User: The target is the RNase H type-1 domain-containing protein from Acer saccharum, and the binder is a nanobody. Residues are numbered sequentially along each chain.

Target: MEDEQASEFQWKLHVDGSSNTHGSGAGIVITTPEGDAVECAMRFDFKATNNQAEYEALLAGLRVCIALGADELEIYSDSQVVVNQVLDEYQAREEHTIAYLDIAKRLLRKFKMYKIR
Starting nanobody: QVQLVESGGGLVQPGGSLRLSCAASGFTLEDDITGWFRQDPGKEREFVAALIGHYDVPAYADSVKGRFTISRDNAKNTLYLQMNNPKPEDTAVYYCARIDIDIDDERKRGLFYWGQGTQVTVSS

Predicted starting complex, target first:
């Protein structure tokens, strides 16, 4: 009964941005409604904070989801700060973070439905 | 004007190889997301592979990972899909695509530009 809703629809996006002393990168896994996975690993040639790397991962993942035709998307991020900022539960105060959040929200409006945790 | 022209399709035996080409004009492949999709008649268009322009990193559908390789030649403005070890389920019309996502225009979900497609048939 409750499983009928899960079988029709969910695109899933997992993002993981990371930064260390030698560089920054992003891991992205997108799961289609059929259960297929699309995997991407990126390395940036600039030094980013962990928050910046997590936002870069989110933005890249959202762009790929749009290219795949996803319209209902569940998003998983390891950054509670990013999640809460997207949900408007925590305000972004830094100029760079405000810019990332603005872009993320514009991309999110291209989906019919989304959920982020 | 944006134009995408696929070539290289045809009949291939399982375990063989085939390389698809997509000659692009009217835009630079590095500027956008470009990739390959496939479709059988009466079925949904399925993602195969893409290059994320500003990261220059490939993304693959799980069903083709390890067998197909996406690449591009920027001097020729040409996108490639190397299909190694194809299976009968890879039989489809393959489309080259450009996806132009305008984040400043909320009314547009993204502008998709498609080639006319090239048929790949993997014999059973």
């Amino acid at each position: 009964m409750e499983d009928e809703q899960a079988s029709e629809f969910q695109w899933k996006l997992h993002v993981d941005g990371s930064s260390n002393t030698h560089g920054s990168g992003a891991g992205i896994v997108i799961t289609t409604p059929e259960g297929d996975a699309v995997e991407c690993a990126m390395r940036f040639d600039f030094k980013a904070t962990n928050n910046q790397a997590e936002y870069e991962a989110l933005l890249a993942g959202l762009r790929v989801c749009i290219a795949l035709g996803a319209d209902e998307l569940e998003i998983y991020s390891d950054s509670q700060v990013v999640v809460n900022q997207v949900l408007d539960e925590y305000q972004a105060r830094e100029e760079h973070t405000i810019a990332y959040l603005d872009i993320a929200k514009r991309l999110l409006r291209k989906f019919k439905m989304y959920k982020i945790r | 004007q944006v134009q995408l022209v696929e070539s290289g399709g045809g009949l291939v035996q399982p375990g063989g190889s085939l390389r698809l080409s997509c000659a692009a004009s009217g835009f630079t492949l590095e500027d956008d997301i470009t990739g390959w999709f496939r479709q059988d008649p009466g079925k949904e268009r399925e993602f195969v592979a893409a290059l994320i322009g500003h990261y220059d990193v490939p993304a693959y559908a799980d069903s083709v990972k390890g067998r197909f390789t996406i690449s591009r030649d920027n001097a020729k403005n040409t996108l490639y899909l190397q299909m190694n070890n194809p299976k009968p389920e890879d039989t489809a019309v393959y489309y080259c695509a450009r996806i132009d996502i305008d984040i400043d225009d909320e009314r547009k979900r993204g502008l998709f530009y498609w080639g006319q497609g090239t048929q790949v048939t993997v014999s059973s």

Every structure and every outcome here is computed: the effects come from a structure prediction model's view of the interface, and no experiment has confirmed them.

First, two CDR3 substitutions together, I101E/K108R. Is this a neutral change as far as binding goes?

Advisor: No, it's predicted to be detrimental, so the starting design remains the running best. Before the change, the binder's I101 packs against the target's R63, I66 and K110, while the backbone of K108 hydrogen-bonds to K110. Neither new side chain can be placed reliably in the model. Glutamate could in principle suit the basic R63 and K110, but its charge is probably a poor match for greasy I66. The two substitutions are not separated, so neither can be blamed alone.

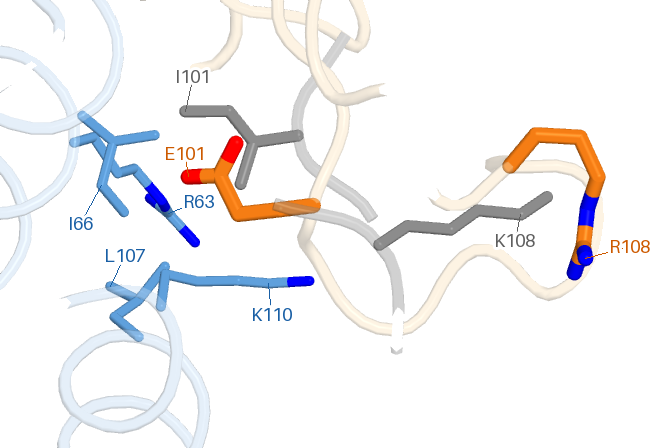
I101E/K108R in close-up, with the old side chains gray, the new ones orange and the target's R63, I66, L107 and K110 blue. In every panel, a dashed line is a polar contact in that particular model; the description keeps to bonds found in a majority of the models.

User: Next, R109L, also in CDR3. Would it be considered an affinity-maturing change?

Advisor: No, it's predicted to erode affinity, and the starting design is kept. The R109 side chain hydrogen-bonds to the backbone of the target's K110. Leucine's side chain cannot form such a bond, and its position in the model is uncertain. Whether the missing bond accounts for the drop is an open question that other residues at this position can test.

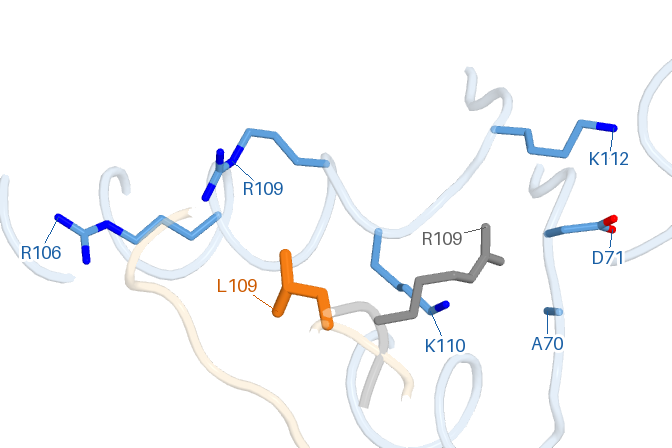
R109L in close-up, with the target's A70, D71, R106, R109, K110 and K112.

User: Then take R109P, on the same starting design. How does this variant bind the target compared with the running best?

Advisor: It's predicted to bind about as well as the reference, and the running best is unchanged. Proline also gives up the side-chain hydrogen bond to the target's K110, leaving only slight contact with that residue. Since this loss costs nothing noticeable here, it cannot by itself explain why leucine does worse. The contacts leave that difference unexplained.

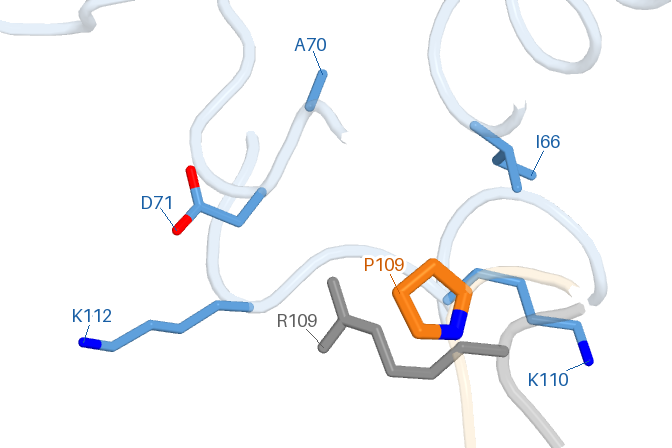
R109P in close-up, with the target's I66, A70, D71, K110 and K112.

User: What does I99Y/D104W, another CDR3 pair, do to the strength of the complex?

Advisor: It's predicted to weaken it, so the starting design stays in place. I99 packs on the target's A67, and D104 forms a salt bridge with R106. The model settles on no dependable position for either replacement. Tryptophan carries no charge to pair with R106, which may contribute, but tyrosine's share cannot be told apart.

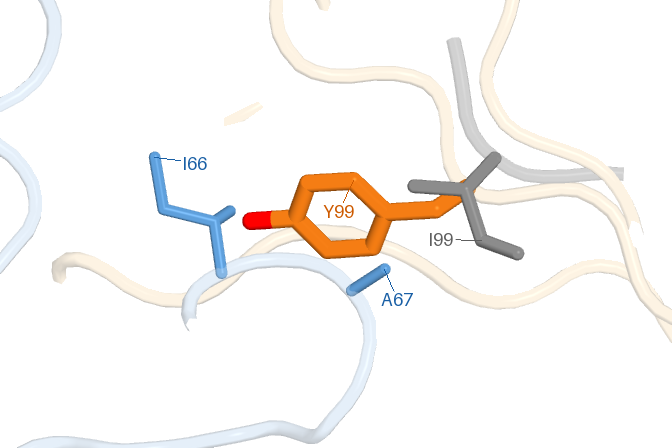
I99Y from the I99Y/D104W pair in close-up, with the target's I66 and A67.

User: Moving to CDR2, is I52L/P58E a neutral change as far as binding goes?

Advisor: No, it's predicted to be beneficial, and this variant becomes the running best. I52 packs only on the target's V64, whereas L52 packs on A60, R63 and V64. Position 58 stays at the margin, near E39, C40 and A41. Nearby, Y55 now packs on E56, but I33 loses its contact with A67. The wider reach of L52 plausibly helps, though the pair was changed together and the credit remains shared.

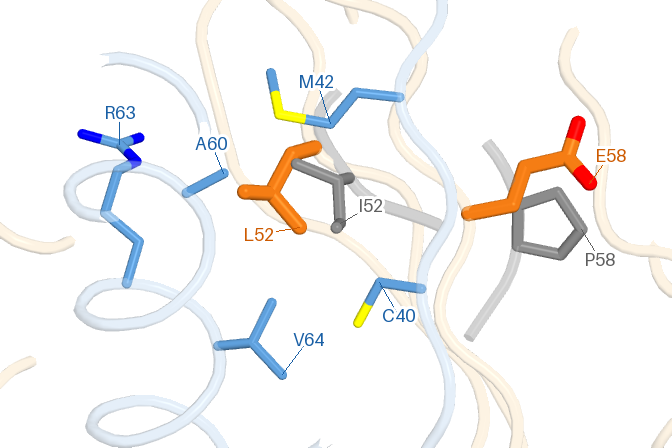
I52L/P58E in close-up, with the target's C40, M42, A60, R63 and V64.

User: On that new background, would I33F in CDR1 be considered an affinity-maturing change?

Advisor: Yes, it's predicted to mature affinity by a large margin, and F33 is carried forward. I33 packs on the target's R63 alone, while F33 covers R63, V64 and A67. The likely reason is size: the larger aromatic side chain spans more of this mostly greasy patch. In CDR2, Y55 also gains packing on F44's neighbour F46, and the backbone of E58 now pairs with that of A41.

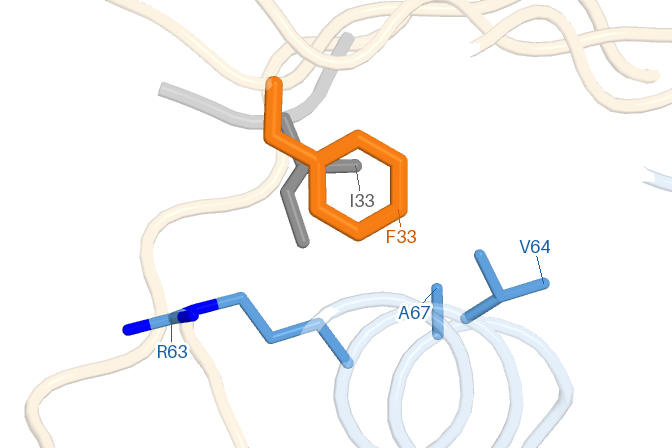
I33F in close-up, with the target's R63, V64 and A67.

User: Now I103T in CDR3. How does this variant bind compared with the running best?

Advisor: It's predicted to bind far more weakly than the reference, so I103 is retained. The binder's I103 packs on the target's own I103 and on L107. T103 has only a glancing contact with R106. Threonine is smaller and more polar, so it probably makes a poor partner for those greasy residues. Two other contacts vanish as well: Y55 packing on M42, and the backbone hydrogen bond from D105 to K110.

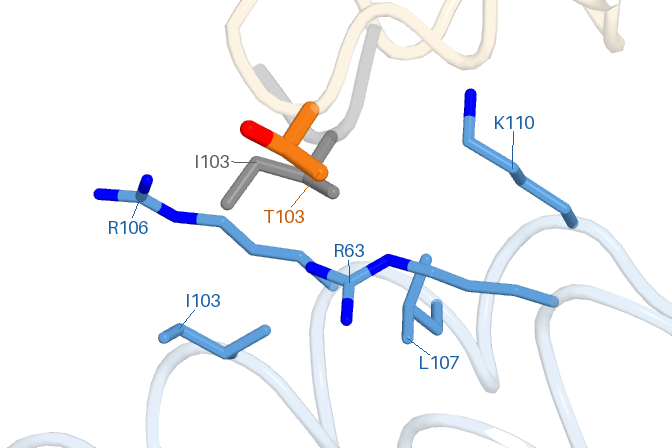
I103T in close-up, with the target's R63, I103, R106, L107 and K110.

User: What does G110A, late in CDR3, do to the strength of the complex?

Advisor: It's predicted to strengthen it, and A110 joins the running best. G110 has no consistent contact with the target, while A110 lightly meets I66. The added methyl group may offer that greasy residue a little more surface, although so slight a contact is thin evidence for the gain.

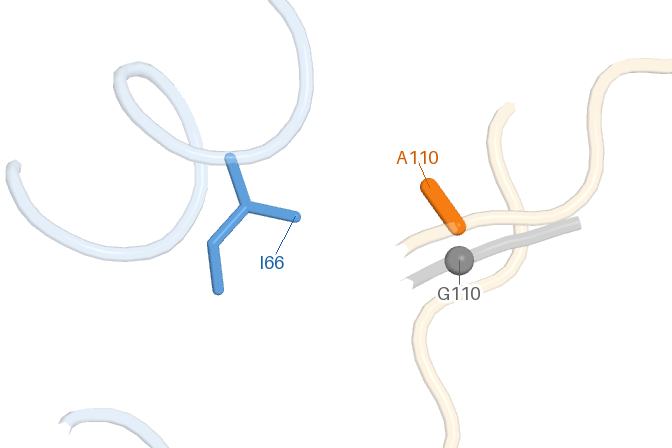
G110A in close-up, with the target's I66.

User: Is I99L, a swap between two greasy residues of the same size, a neutral change as far as binding goes?

Advisor: No, it's predicted to be strongly detrimental, and I99 stays. Both side chains pack on the target's A67, so the contacts do not explain the fall. Isoleucine and leucine branch at different points, and the shape of the side chain may matter here, but that is only a guess.

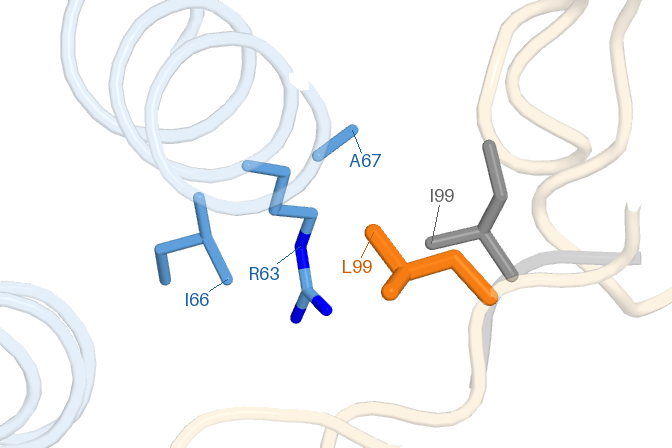
I99L in close-up, with the target's R63, I66 and A67.

User: Back in CDR2, would Y55V be considered an affinity-maturing change?

Advisor: No, affinity is predicted to stay flat, and the running best keeps Y55. The tyrosine packs on the target's M42, F44, F46 and E56 and also hydrogen-bonds to E56. Valine keeps only the M42 packing. The neighbouring D56 gains a backbone-to-backbone hydrogen bond with R43, which may offset some of the loss.

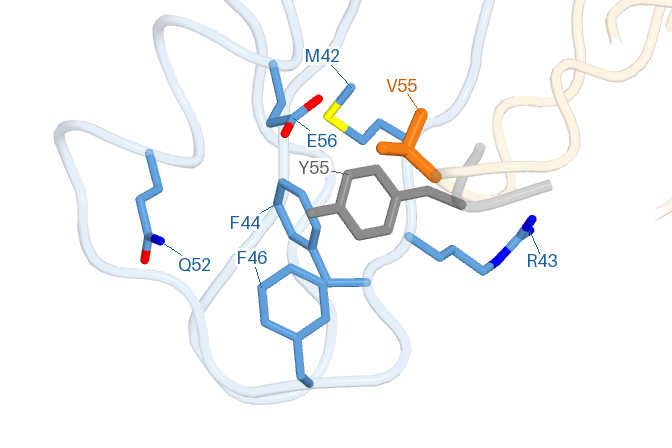
Y55V in close-up, with the target's M42, R43, F44, F46, Q52 and E56.

User: E58P restores the starting residue at position 58 but leaves L52 in place. How does this variant bind compared with the running best?

Advisor: It's predicted to bind far more weakly than the reference, so E58 is kept. The backbone pairing between E58 and the target's A41 disappears, leaving P58 with only faint contacts at E39, C40 and A41. Proline is rigid and has no backbone N–H, which probably suits such pairing badly. L52 also loses R63, and Y55 loses M42 and F44. This isolates position 58: on the present background, E58 matters.

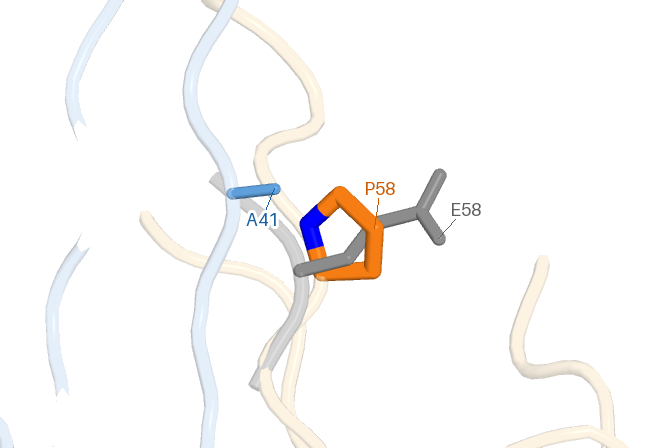
E58P in close-up, with the target's A41.

User: What does R109P do to the strength of the complex now that the background has changed?

Advisor: Nothing notable is predicted, just as before, and R109 remains. In the running best, the R109 side chain hydrogen-bonds to the backbone of the target's A70 and K110 and packs on D71. Proline holds no steady contact, yet the prediction hardly moves. The binder's D62 also comes close to D36, an unhelpful pairing of like charges. The arginine's contacts therefore look dispensable in the model.

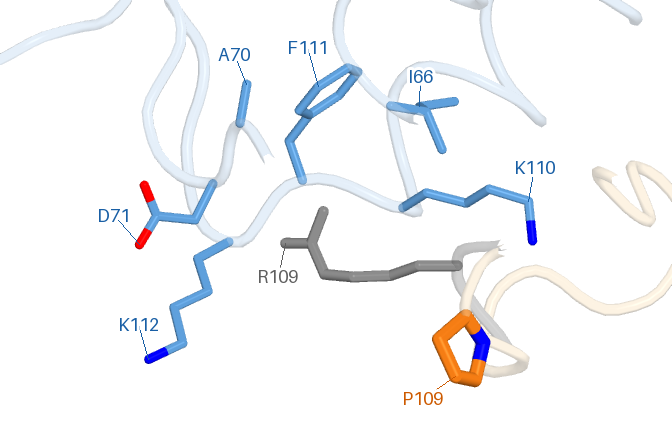
R109P on the later background in close-up, with the target's I66, A70, D71, K110, F111 and K112.

User: Is V57I/R109L, spanning CDR2 and CDR3, a neutral change as far as binding goes?

Advisor: No, it's predicted to be detrimental, and the running best stands. V57 and I57 both pack on the target's M42 and A60, so nothing visible changes there. L109 loses the arginine's contacts with A70, K110 and D71. R109L was also unfavorable alone on the starting design, which makes it the likelier culprit, but V57I has not been tested by itself.

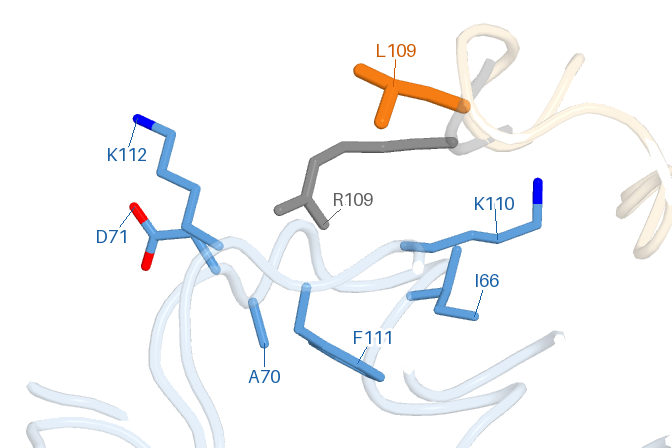
R109L from the V57I/R109L pair in close-up, with the target's I66, A70, D71, K110, F111 and K112.

User: Would L52W/R109E be considered an affinity-maturing change?

Advisor: No, it's predicted to erode affinity, so both original residues remain. L52 packs on the target's A60, R63 and V64, whereas W52 keeps only R63: a bigger side chain does not guarantee broader contact. E109 has no lasting contact, and its negative charge may sit poorly near D71. The two effects cannot be separated.

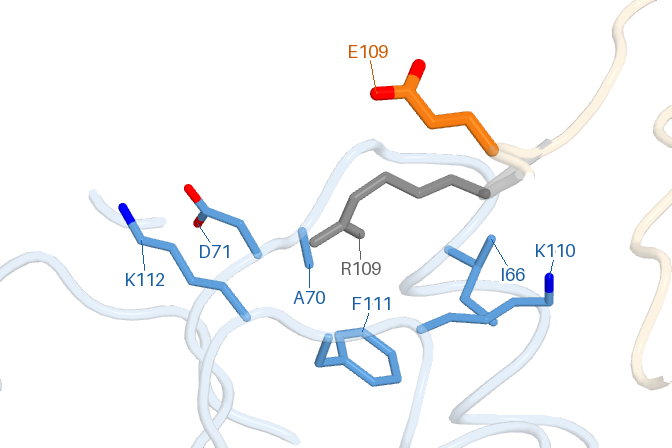
R109E from the L52W/R109E pair in close-up, with the target's I66, A70, D71, K110, F111 and K112.

User: Y55R puts a positive charge in CDR2. How does this variant bind compared with the running best?

Advisor: It's predicted to bind about as the reference does, and Y55 is kept. R55 gives up F44 and F46 but still packs on the target's M42 and E56, and it forms a salt bridge with E56, as opposite charges allow. That may compensate for the lost aromatic packing. In CDR3, E106 no longer packs on the target's R109, and K108 loses its backbone hydrogen bond to K110.

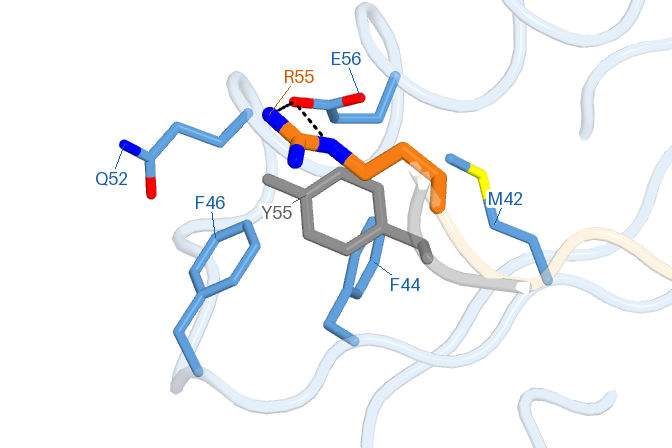
Y55R in close-up, with the target's M42, F44, F46, Q52 and E56.

User: What does R109N do to the strength of the complex?

Advisor: Nothing notable is predicted, and the running best is unchanged. N109 is shorter and grazes only the target's K110, without the arginine's bonds to A70 and K110 or its packing on D71. As with proline, losing those contacts carries no clear predicted cost.

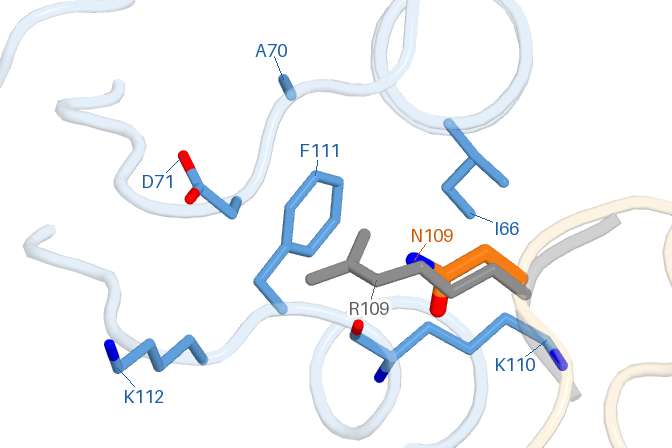
R109N in close-up, with the target's I66, A70, D71, K110, F111 and K112.

User: Is I101Y/D102W, in the middle of CDR3, a neutral change as far as binding goes?

Advisor: No, it's predicted to be strongly detrimental, so I101 and D102 stay. I101 packs on the target's R63, I66 and K110, and the backbone of D102 hydrogen-bonds to K110. The model gives neither aromatic replacement a trustworthy position. Their bulk may not fit here, but the pair does not show which one does the harm.

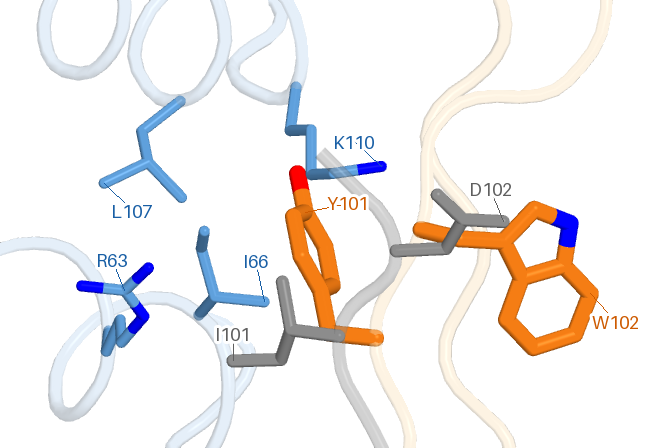
I101Y/D102W in close-up, laid onto the earlier design's pose, with the target's R63, I66, L107 and K110.

User: Would F33I, which restores the starting residue in CDR1, be considered an affinity-maturing change?

Advisor: No, it's predicted to erode affinity by a large margin, and F33 is kept. I33 packs only on the target's R63, losing V64 and A67, as expected for a smaller side chain. L52 also loses R63, V57 loses A60, and the backbone pairing between E58 and A41 goes. The preference for phenylalanine thus holds in both directions.

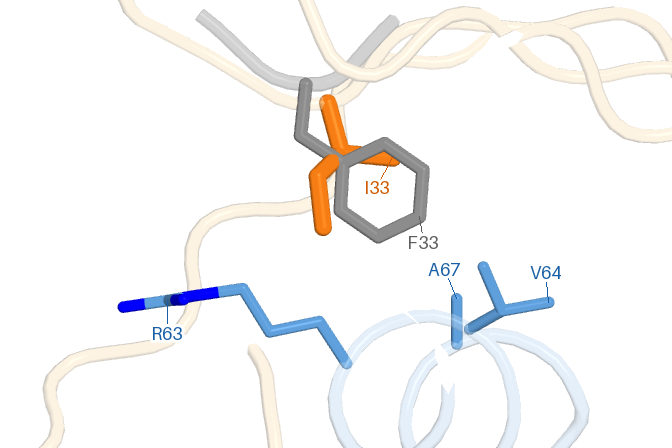
F33I in close-up, with the target's R63, V64 and A67.

User: Which design finishes as the best, and how does it differ from the start?

Advisor: It is the starting nanobody with I33F, I52L, P58E and G110A, and it is predicted to bind far better than the start.

Final nanobody: QVQLVESGGGLVQPGGSLRLSCAASGFTLEDDFTGWFRQDPGKEREFVAALLGHYDVEAYADSVKGRFTISRDNAKNTLYLQMNNPKPEDTAVYYCARIDIDIDDERKRALFYWGQGTQVTVSS

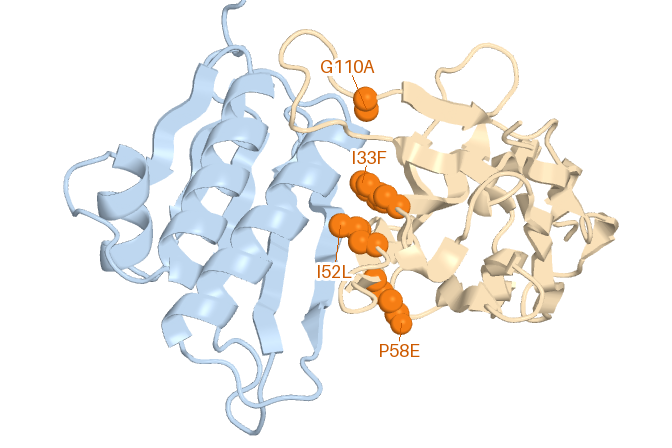
The whole final complex, with the target pale blue, the binder pale orange and the side chains that differ from the start as orange spheres.

User: So what does this target want from a binder?

Advisor: The predictions favor a greasy surface against the target's helix around A60, R63, V64 and A67. F33 is the clearest case, with a large aromatic favored over isoleucine. L52 fits the same patch, though its own share of the gain is unproven. I99 should stay isoleucine, since even leucine is disfavored, for reasons the contacts do not show.

In CDR3, I103 should remain greasy to meet the target's I103 and L107. I101 and D102 are best left alone: both pairs that altered I101 did worse, though neither isolates it. A110 is favored over glycine. D104 offers an acid to the basic R106, a sensible match tested only alongside another change.

Along the target's strand, E58 supports backbone pairing with A41, and proline there is best avoided. Position 55 is forgiving, accepting tyrosine, valine or arginine. So is 109 for arginine, proline or asparagine, but leucine looks unfavorable, and glutamate remains unresolved because it was tried only with L52W.

The broader lesson is to fill the greasy patch with side chains of the right shape, protect the backbone pairing, and not assume that every visible contact matters equally.